The target is a DUF2188 domain-containing protein from a Candidatus Competibacteraceae bacterium.

Target sequence: MKTFEQQYPNLTAWIRMYDGWIAIGRDEMSHSLVRVLSPGGLVWESRKTYKSIDDALADADRAVAAEVATY

Starting nanobody, numbered sequentially along the chain: QVQLVESGGGLVQAGGSLRLSCAASGFTSRIHVMAWYRQAPGKEREWVAAIRVKNGKTKYADSVKGRFTISRDNAKNTVYLQMNSLKPEDTAVYYCYVLARRSYWGQGTQVTVSA

Here is the predicted structure of the unmutated complex.
Amino acid sequence: MKTFEQQYPNLTAWIRMYDGWIAIGRDEMSHSLVRVLSPGGLVWESRKTYKSIDDALADADRAVAAEVATY
Amino acid sequence: QVQLVESGGGLVQAGGSLRLSCAASGFTSRIHVMAWYRQAPGKEREWVAAIRVKNGKTKYADSVKGRFTISRDNAKNTVYLQMNSLKPEDTAVYYCYVLARRSYWGQGTQVTVSA
């Protein structure tokens, strides 16, 4: 069994260290399964179909590392 | 090539102190976050503490607040975890984590706290 923090350490850093958050699930305003957000707005959103929510979160985890690299 | 080397683990009696070190080398990009995780026997790996390199902001898990201090040497890519008032439940393998262009993990250092 893995914790969220163990499985998604970059998302953990995003949430705890960058005041960021993630949204999971489509709604009336968004068709993406997962979104990475900051106080300044949307940073990244998923654009693929995934076999599992875990796969989508793994994609978001990699995206956070790429985003932070630009800072 | 990138390396993370943890050290400072060992056997200590409850109430004692240890200082862990994680030396990061071979990085060609900026390091943004350094953190410690731990994994006790038969349990999942858990987040312990982190420091944001740019501004020195630190955060701690509730279970270690007031007992553990994360810090970084400004002249080196080395992060430390000062562990005071150690308890048997702190027994675990402690892992270094680094977020740079991607994330990296160390191999772990064993901390054992005897009653």

All structures and binding effects below were computed, and none is an experimental measurement.

## Candidate 1: R101G

The first mutation removed the side chain of the binder's R101, a CDR3 residue that only grazed target residues A65, A66 and A69. The result was a large predicted loss against the starting design, which remained the reference (the best design so far). No reliable binding pose emerged. Such faint contacts do not explain the drop, though glycine may have loosened the loop in this particular sequence.

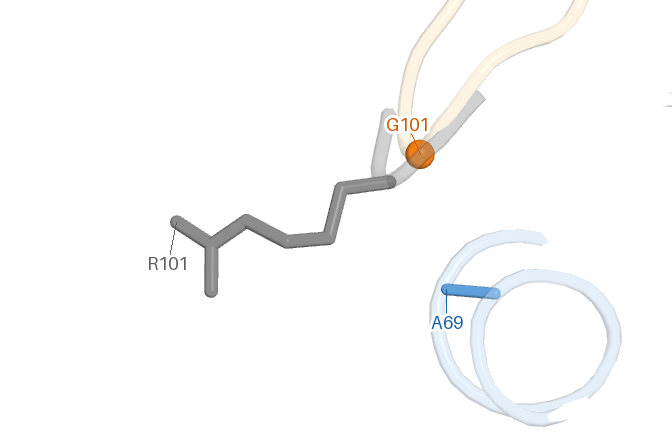
R101G beside target A69, with the old side chain in gray, the new residue in orange and the target in blue. Only one of the repeated predictions is pictured each time, with dashes for its possible hydrogen bonds; the discussion ignores those that don't recur across predictions.

## Candidate 2: L99M

Also in CDR3, L99 rested against A65 and V68 on a target helix. Methionine in its place scored far below the reference. The complex could no longer be modelled with confidence. Both residues are hydrophobic, which suggests that leucine's compact, branched shape mattered too.

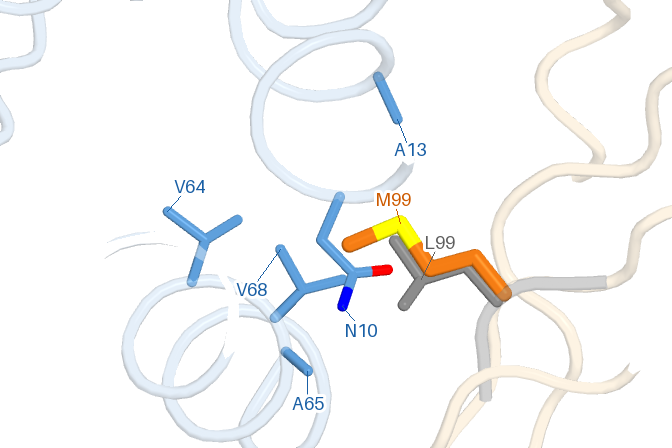
L99M with target residues N10, A13, V64, A65 and V68.

## Candidate 3: Y97P

Proline replaced Y97, a CDR3 residue that lay against target P9 and hydrogen-bonded to both the P9 backbone and target N10. A large predicted loss followed, and the binder's placement became uncertain. Proline has neither the aromatic ring nor the hydroxyl, and it may also have distorted the backbone leading into the loop.

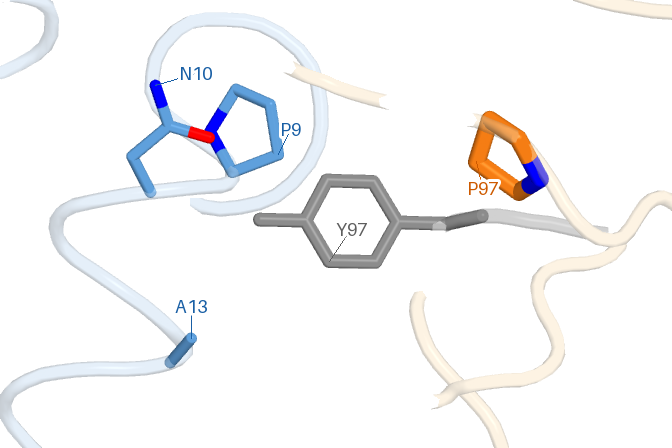
Y97P laid onto the earlier design's pose, with target P9, N10 and A13.

## Candidate 4: S103Y

The small CDR3 residue S103, which hydrogen-bonded to target N10, became tyrosine. This candidate scored far below the reference and had no dependable pose. Tyrosine keeps a hydroxyl but carries it on a large ring, which probably crowded this part of the interface.

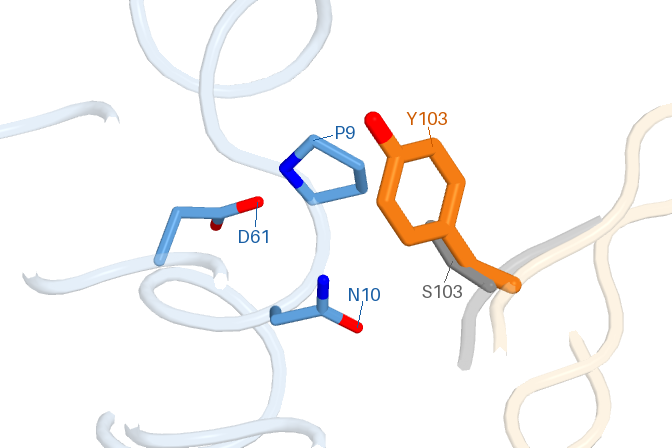
S103Y near target P9, N10 and D61.

## Candidate 5: L99F

This mutation put phenylalanine where the binder's L99 met target A65 and V68. The predicted loss was large. With no trustworthy pose to inspect, a reasonable guess is that the rigid ring did not fit the space that leucine occupied.

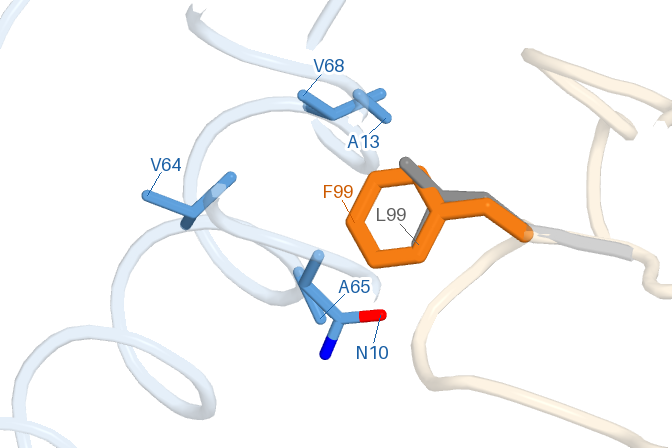
L99F superimposed on the earlier design's pose, with target N10, A13, V64, A65 and V68.

## Candidate 6: I51F

In CDR2, I51 made only glancing contact with target M17. Changing it to phenylalanine put the candidate's score far below the reference, with no well-defined binding mode. That marginal contact says little about why. This position usually faces the nanobody's core, so extra bulk may have displaced CDR2.

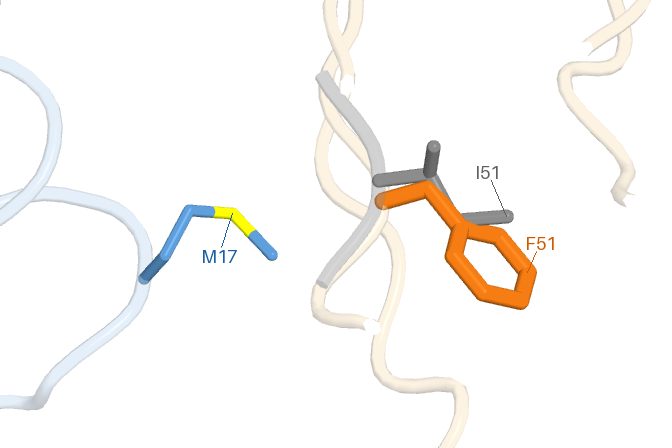
I51F next to target M17.

## Candidate 7: R52F

The neighboring CDR2 residue, R52, leaned on target Y18 and was exchanged for phenylalanine. That brought a large predicted loss. Although aromatic rings can stack, no convincing complex formed in the prediction. The site may need arginine's combination of reach and a charged, hydrogen-bonding tip.

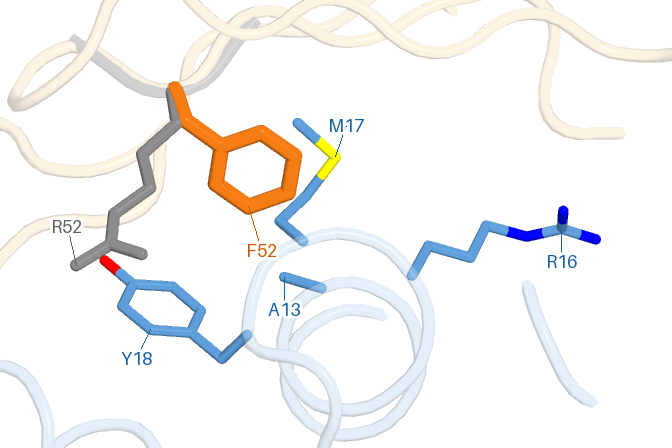
R52F laid onto the earlier design's pose, with target A13, R16, M17 and Y18.

## Candidate 8: N55D

N55, in CDR2, had no persistent contact with the target. Aspartate there produced a large predicted gain, and this candidate became the reference.

D55 made no lasting target contact either, but the binder's R52 gained a hydrogen bond to the backbone of target M17. Aspartate is about the size of asparagine and adds a negative charge. In a loop carrying R52, K54 and K57, that charge may have steadied the conformation and helped orient the arginine.

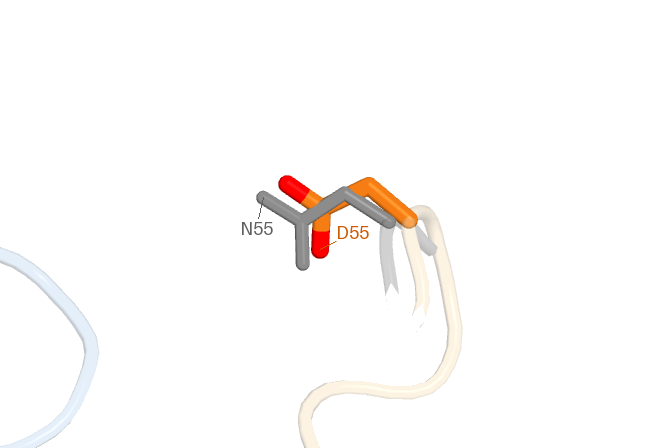
N55D, with no target residue close enough to be drawn.

## Candidate 9: L99N

With N55D carried forward, the binder's L99 still sat against target A65 and V68, and was now changed to asparagine. The candidate scored far below the new reference and could not be placed reliably. Asparagine roughly resembles leucine in outline, but its polar amide was probably a poor partner for these nonpolar side chains.

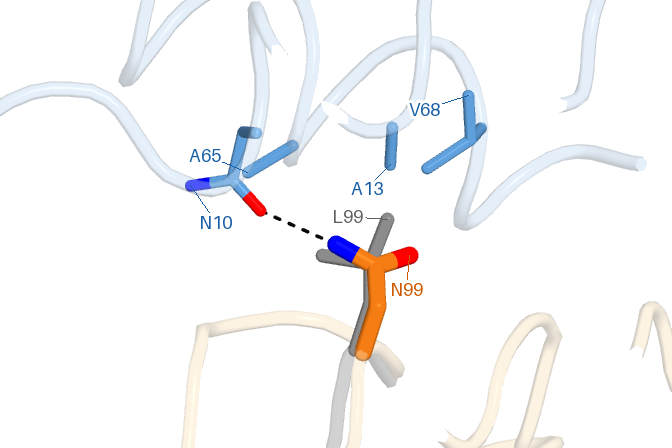
L99N among target N10, A13, A65 and V68.

## Candidate 10: L99F

Phenylalanine was tried in the N55D background, again replacing the leucine that contacted target A65 and V68. Once more there was a large predicted loss and an unresolved pose. Together with methionine and asparagine, this suggested a site that selects for both shape and hydrophobicity.

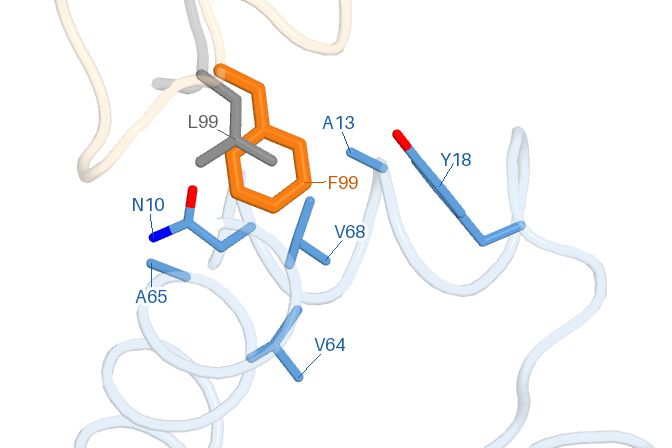
L99F with target N10, A13, Y18, V64, A65 and V68.

## Candidate 11: R52M

The binder's R52 now hydrogen-bonded to the target's M17 backbone as well as lying against Y18. Its methionine variant scored far below the reference, leaving no credible pose. Methionine can mimic arginine's nonpolar stem but cannot donate a side-chain hydrogen bond, so the stem alone was apparently insufficient.

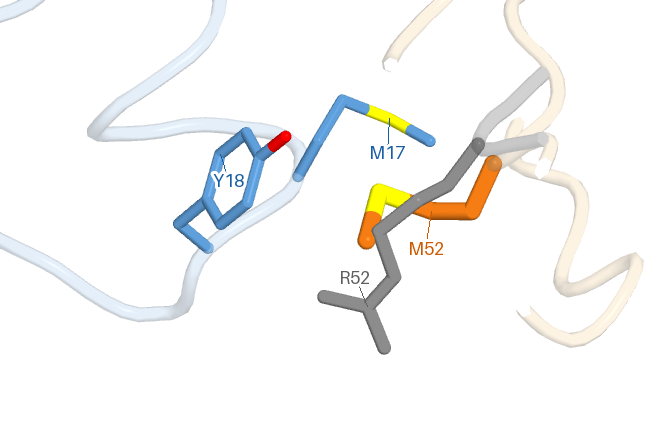
R52M beside target M17 and Y18.

## Candidate 12: Y97H

Histidine replaced the CDR3 tyrosine that covered target P9 and hydrogen-bonded to its backbone and to N10. The outcome was a large predicted loss. H97 still contacted P9, but the hydrogen bonds were gone, and the binder's H32 lost its contact with target Y71. The shorter side chain probably could not reach the partners of tyrosine's hydroxyl.

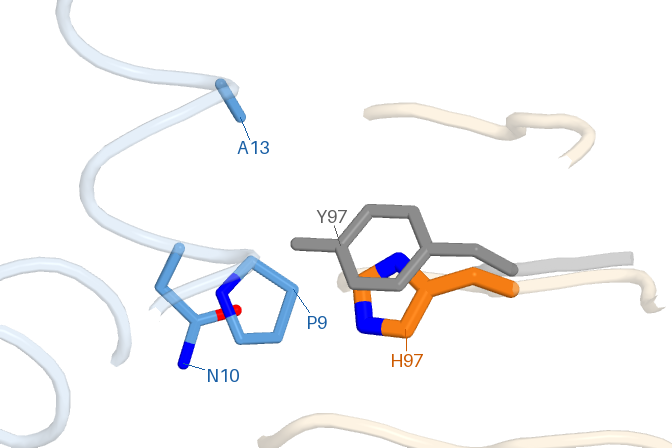
Y97H with target P9, N10 and A13.

## Candidate 13: R101Q

In the reference, CDR3's R101 lightly brushed target A65 and A69. Substituting glutamine left the prediction essentially unchanged, and the mutation was not kept. Q101 brushed the same residues, which implied that the positive charge contributed little here.

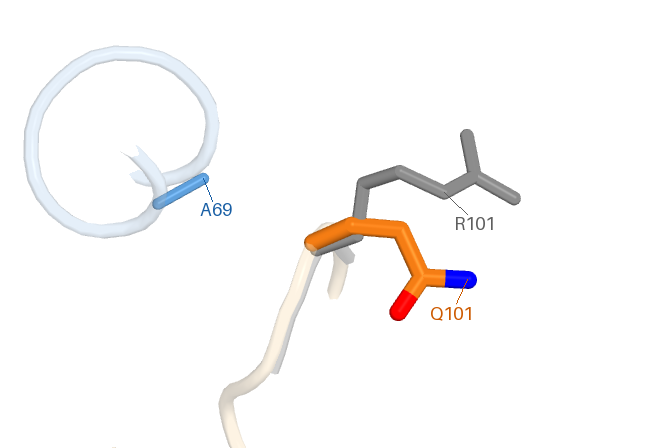
R101Q near target A69.

## Candidate 14: R52Q

Glutamine next replaced the binder's R52, the partner of target Y18 and the M17 backbone. This scored far below the reference. Q52 preserved the Y18 contact but not the hydrogen bond. Glutamine can donate such bonds, so its shorter reach or missing charge was the likelier problem.

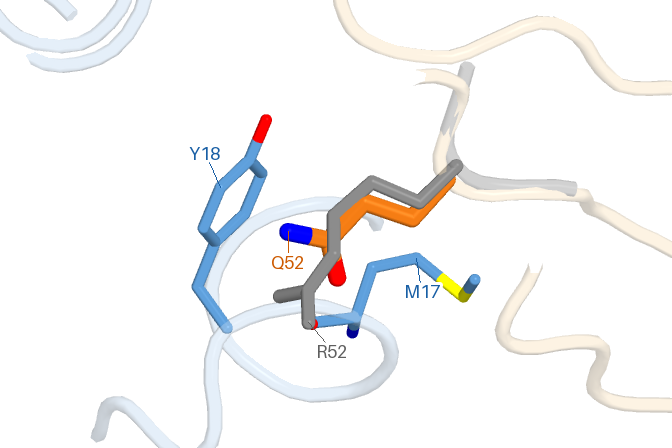
R52Q alongside target M17 and Y18.

## Candidate 15: K57L

K57 in CDR2 formed a salt bridge with target D19 and was mutated to leucine. The result was a predicted gain, making N55D/K57L the reference.

The salt bridge disappeared and L57 only skimmed target M17, while the binder's K59 picked up a hydrogen bond to the backbone of target R16. Exposed salt bridges often contribute little because water competes for both partners. Removing a nearby positive charge may also have let K59 settle differently.

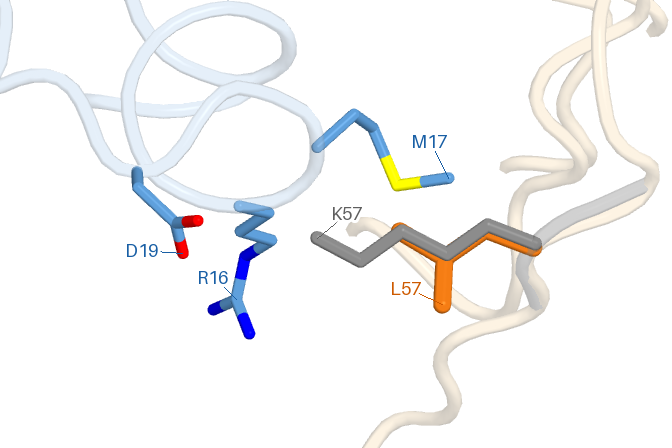
K57L with target R16, M17 and D19.

## Candidate 16: R101G

Glycine was tried at binder position 101 on top of N55D/K57L, where arginine made faint contact with target A65 and A69. This time it scored above the reference and was carried forward.

G101 lightly contacted target A65, A66 and A69. The binder's L99 gained a contact with target N10, while its S103 lost the hydrogen bond to that residue. Glycine may have let CDR3 reseat, a freedom perhaps useful only once CDR2 was better anchored. The same mutation had caused a large predicted loss in the starting design, so its effect depended on the background.

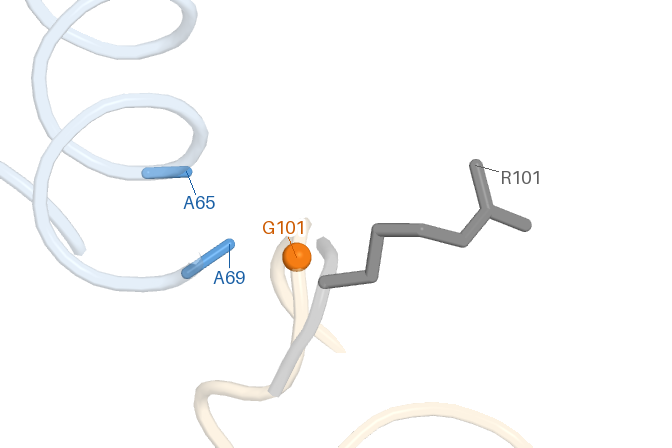
R101G beside target A65 and A69.

## Candidate 17: K59R

K59 in CDR2, which lay against target M17, became arginine. This gave a predicted loss, and the reference stood. R59 kept the M17 contact and added a salt bridge with target D19, so the contacts do not explain the result. Accommodating the larger charged group may have cost more than the pairing returned.

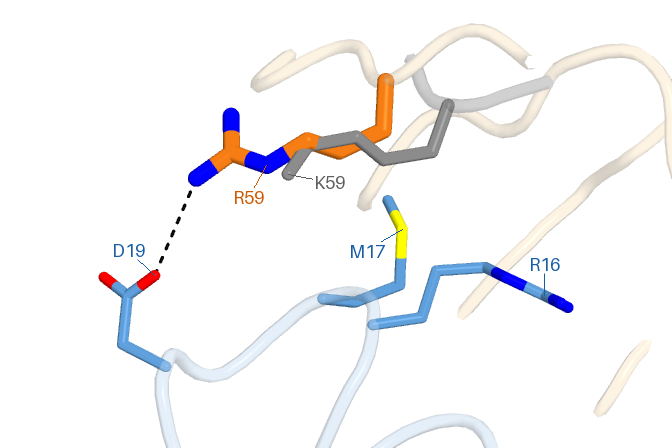
K59R with target R16, M17 and D19.

## The resulting design

The best design overall was N55D/K57L/R101G, a large predicted gain over the start, with a confidently modelled interface.

Final sequence: QVQLVESGGGLVQAGGSLRLSCAASGFTSRIHVMAWYRQAPGKEREWVAAIRVKDGLTKYADSVKGRFTISRDNAKNTVYLQMNSLKPEDTAVYYCYVLAGRSYWGQGTQVTVSA

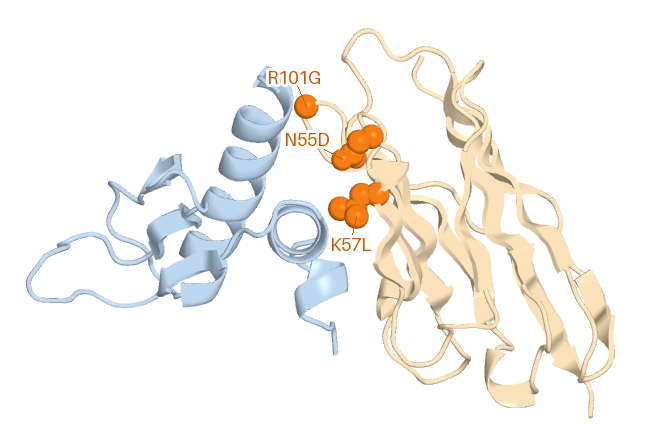
The whole final complex, with the target in pale blue, the binder in pale orange and N55D/K57L/R101G as orange spheres.

## What the predictions favor

Among the binder positions tested, 52, 97 and 99 carried the predicted interface. Position 52 favored arginine, long enough to lie along target Y18 and hydrogen-bond to the M17 backbone. Position 97 favored tyrosine, with a ring for target P9 and a hydroxyl for the P9 backbone and N10. Position 99 favored leucine against target N10, A65 and V68, with flexible, aromatic and polar substitutes all scoring far lower.

Other modelled contacts were never tested by mutation. The binder's framework residues Y37, E44, R45, W47 and W105 covered the target's N-terminal region. In CDR1, R30 and H32 engaged the target's C-terminal end and V33 met A13 and Y18, while CDR2's A50 rested on target M17.

The predictions favor preserving that core and adjusting its edges: aspartate at binder position 55, leucine at 57, lysine retained at 59, and glycine at 101 once the CDR2 mutations are present. They disfavor the bulky aromatics tried at 51 and 103, and give no support to pursuing a salt bridge with target D19, since removing one accompanied a predicted gain and adding one accompanied a predicted loss.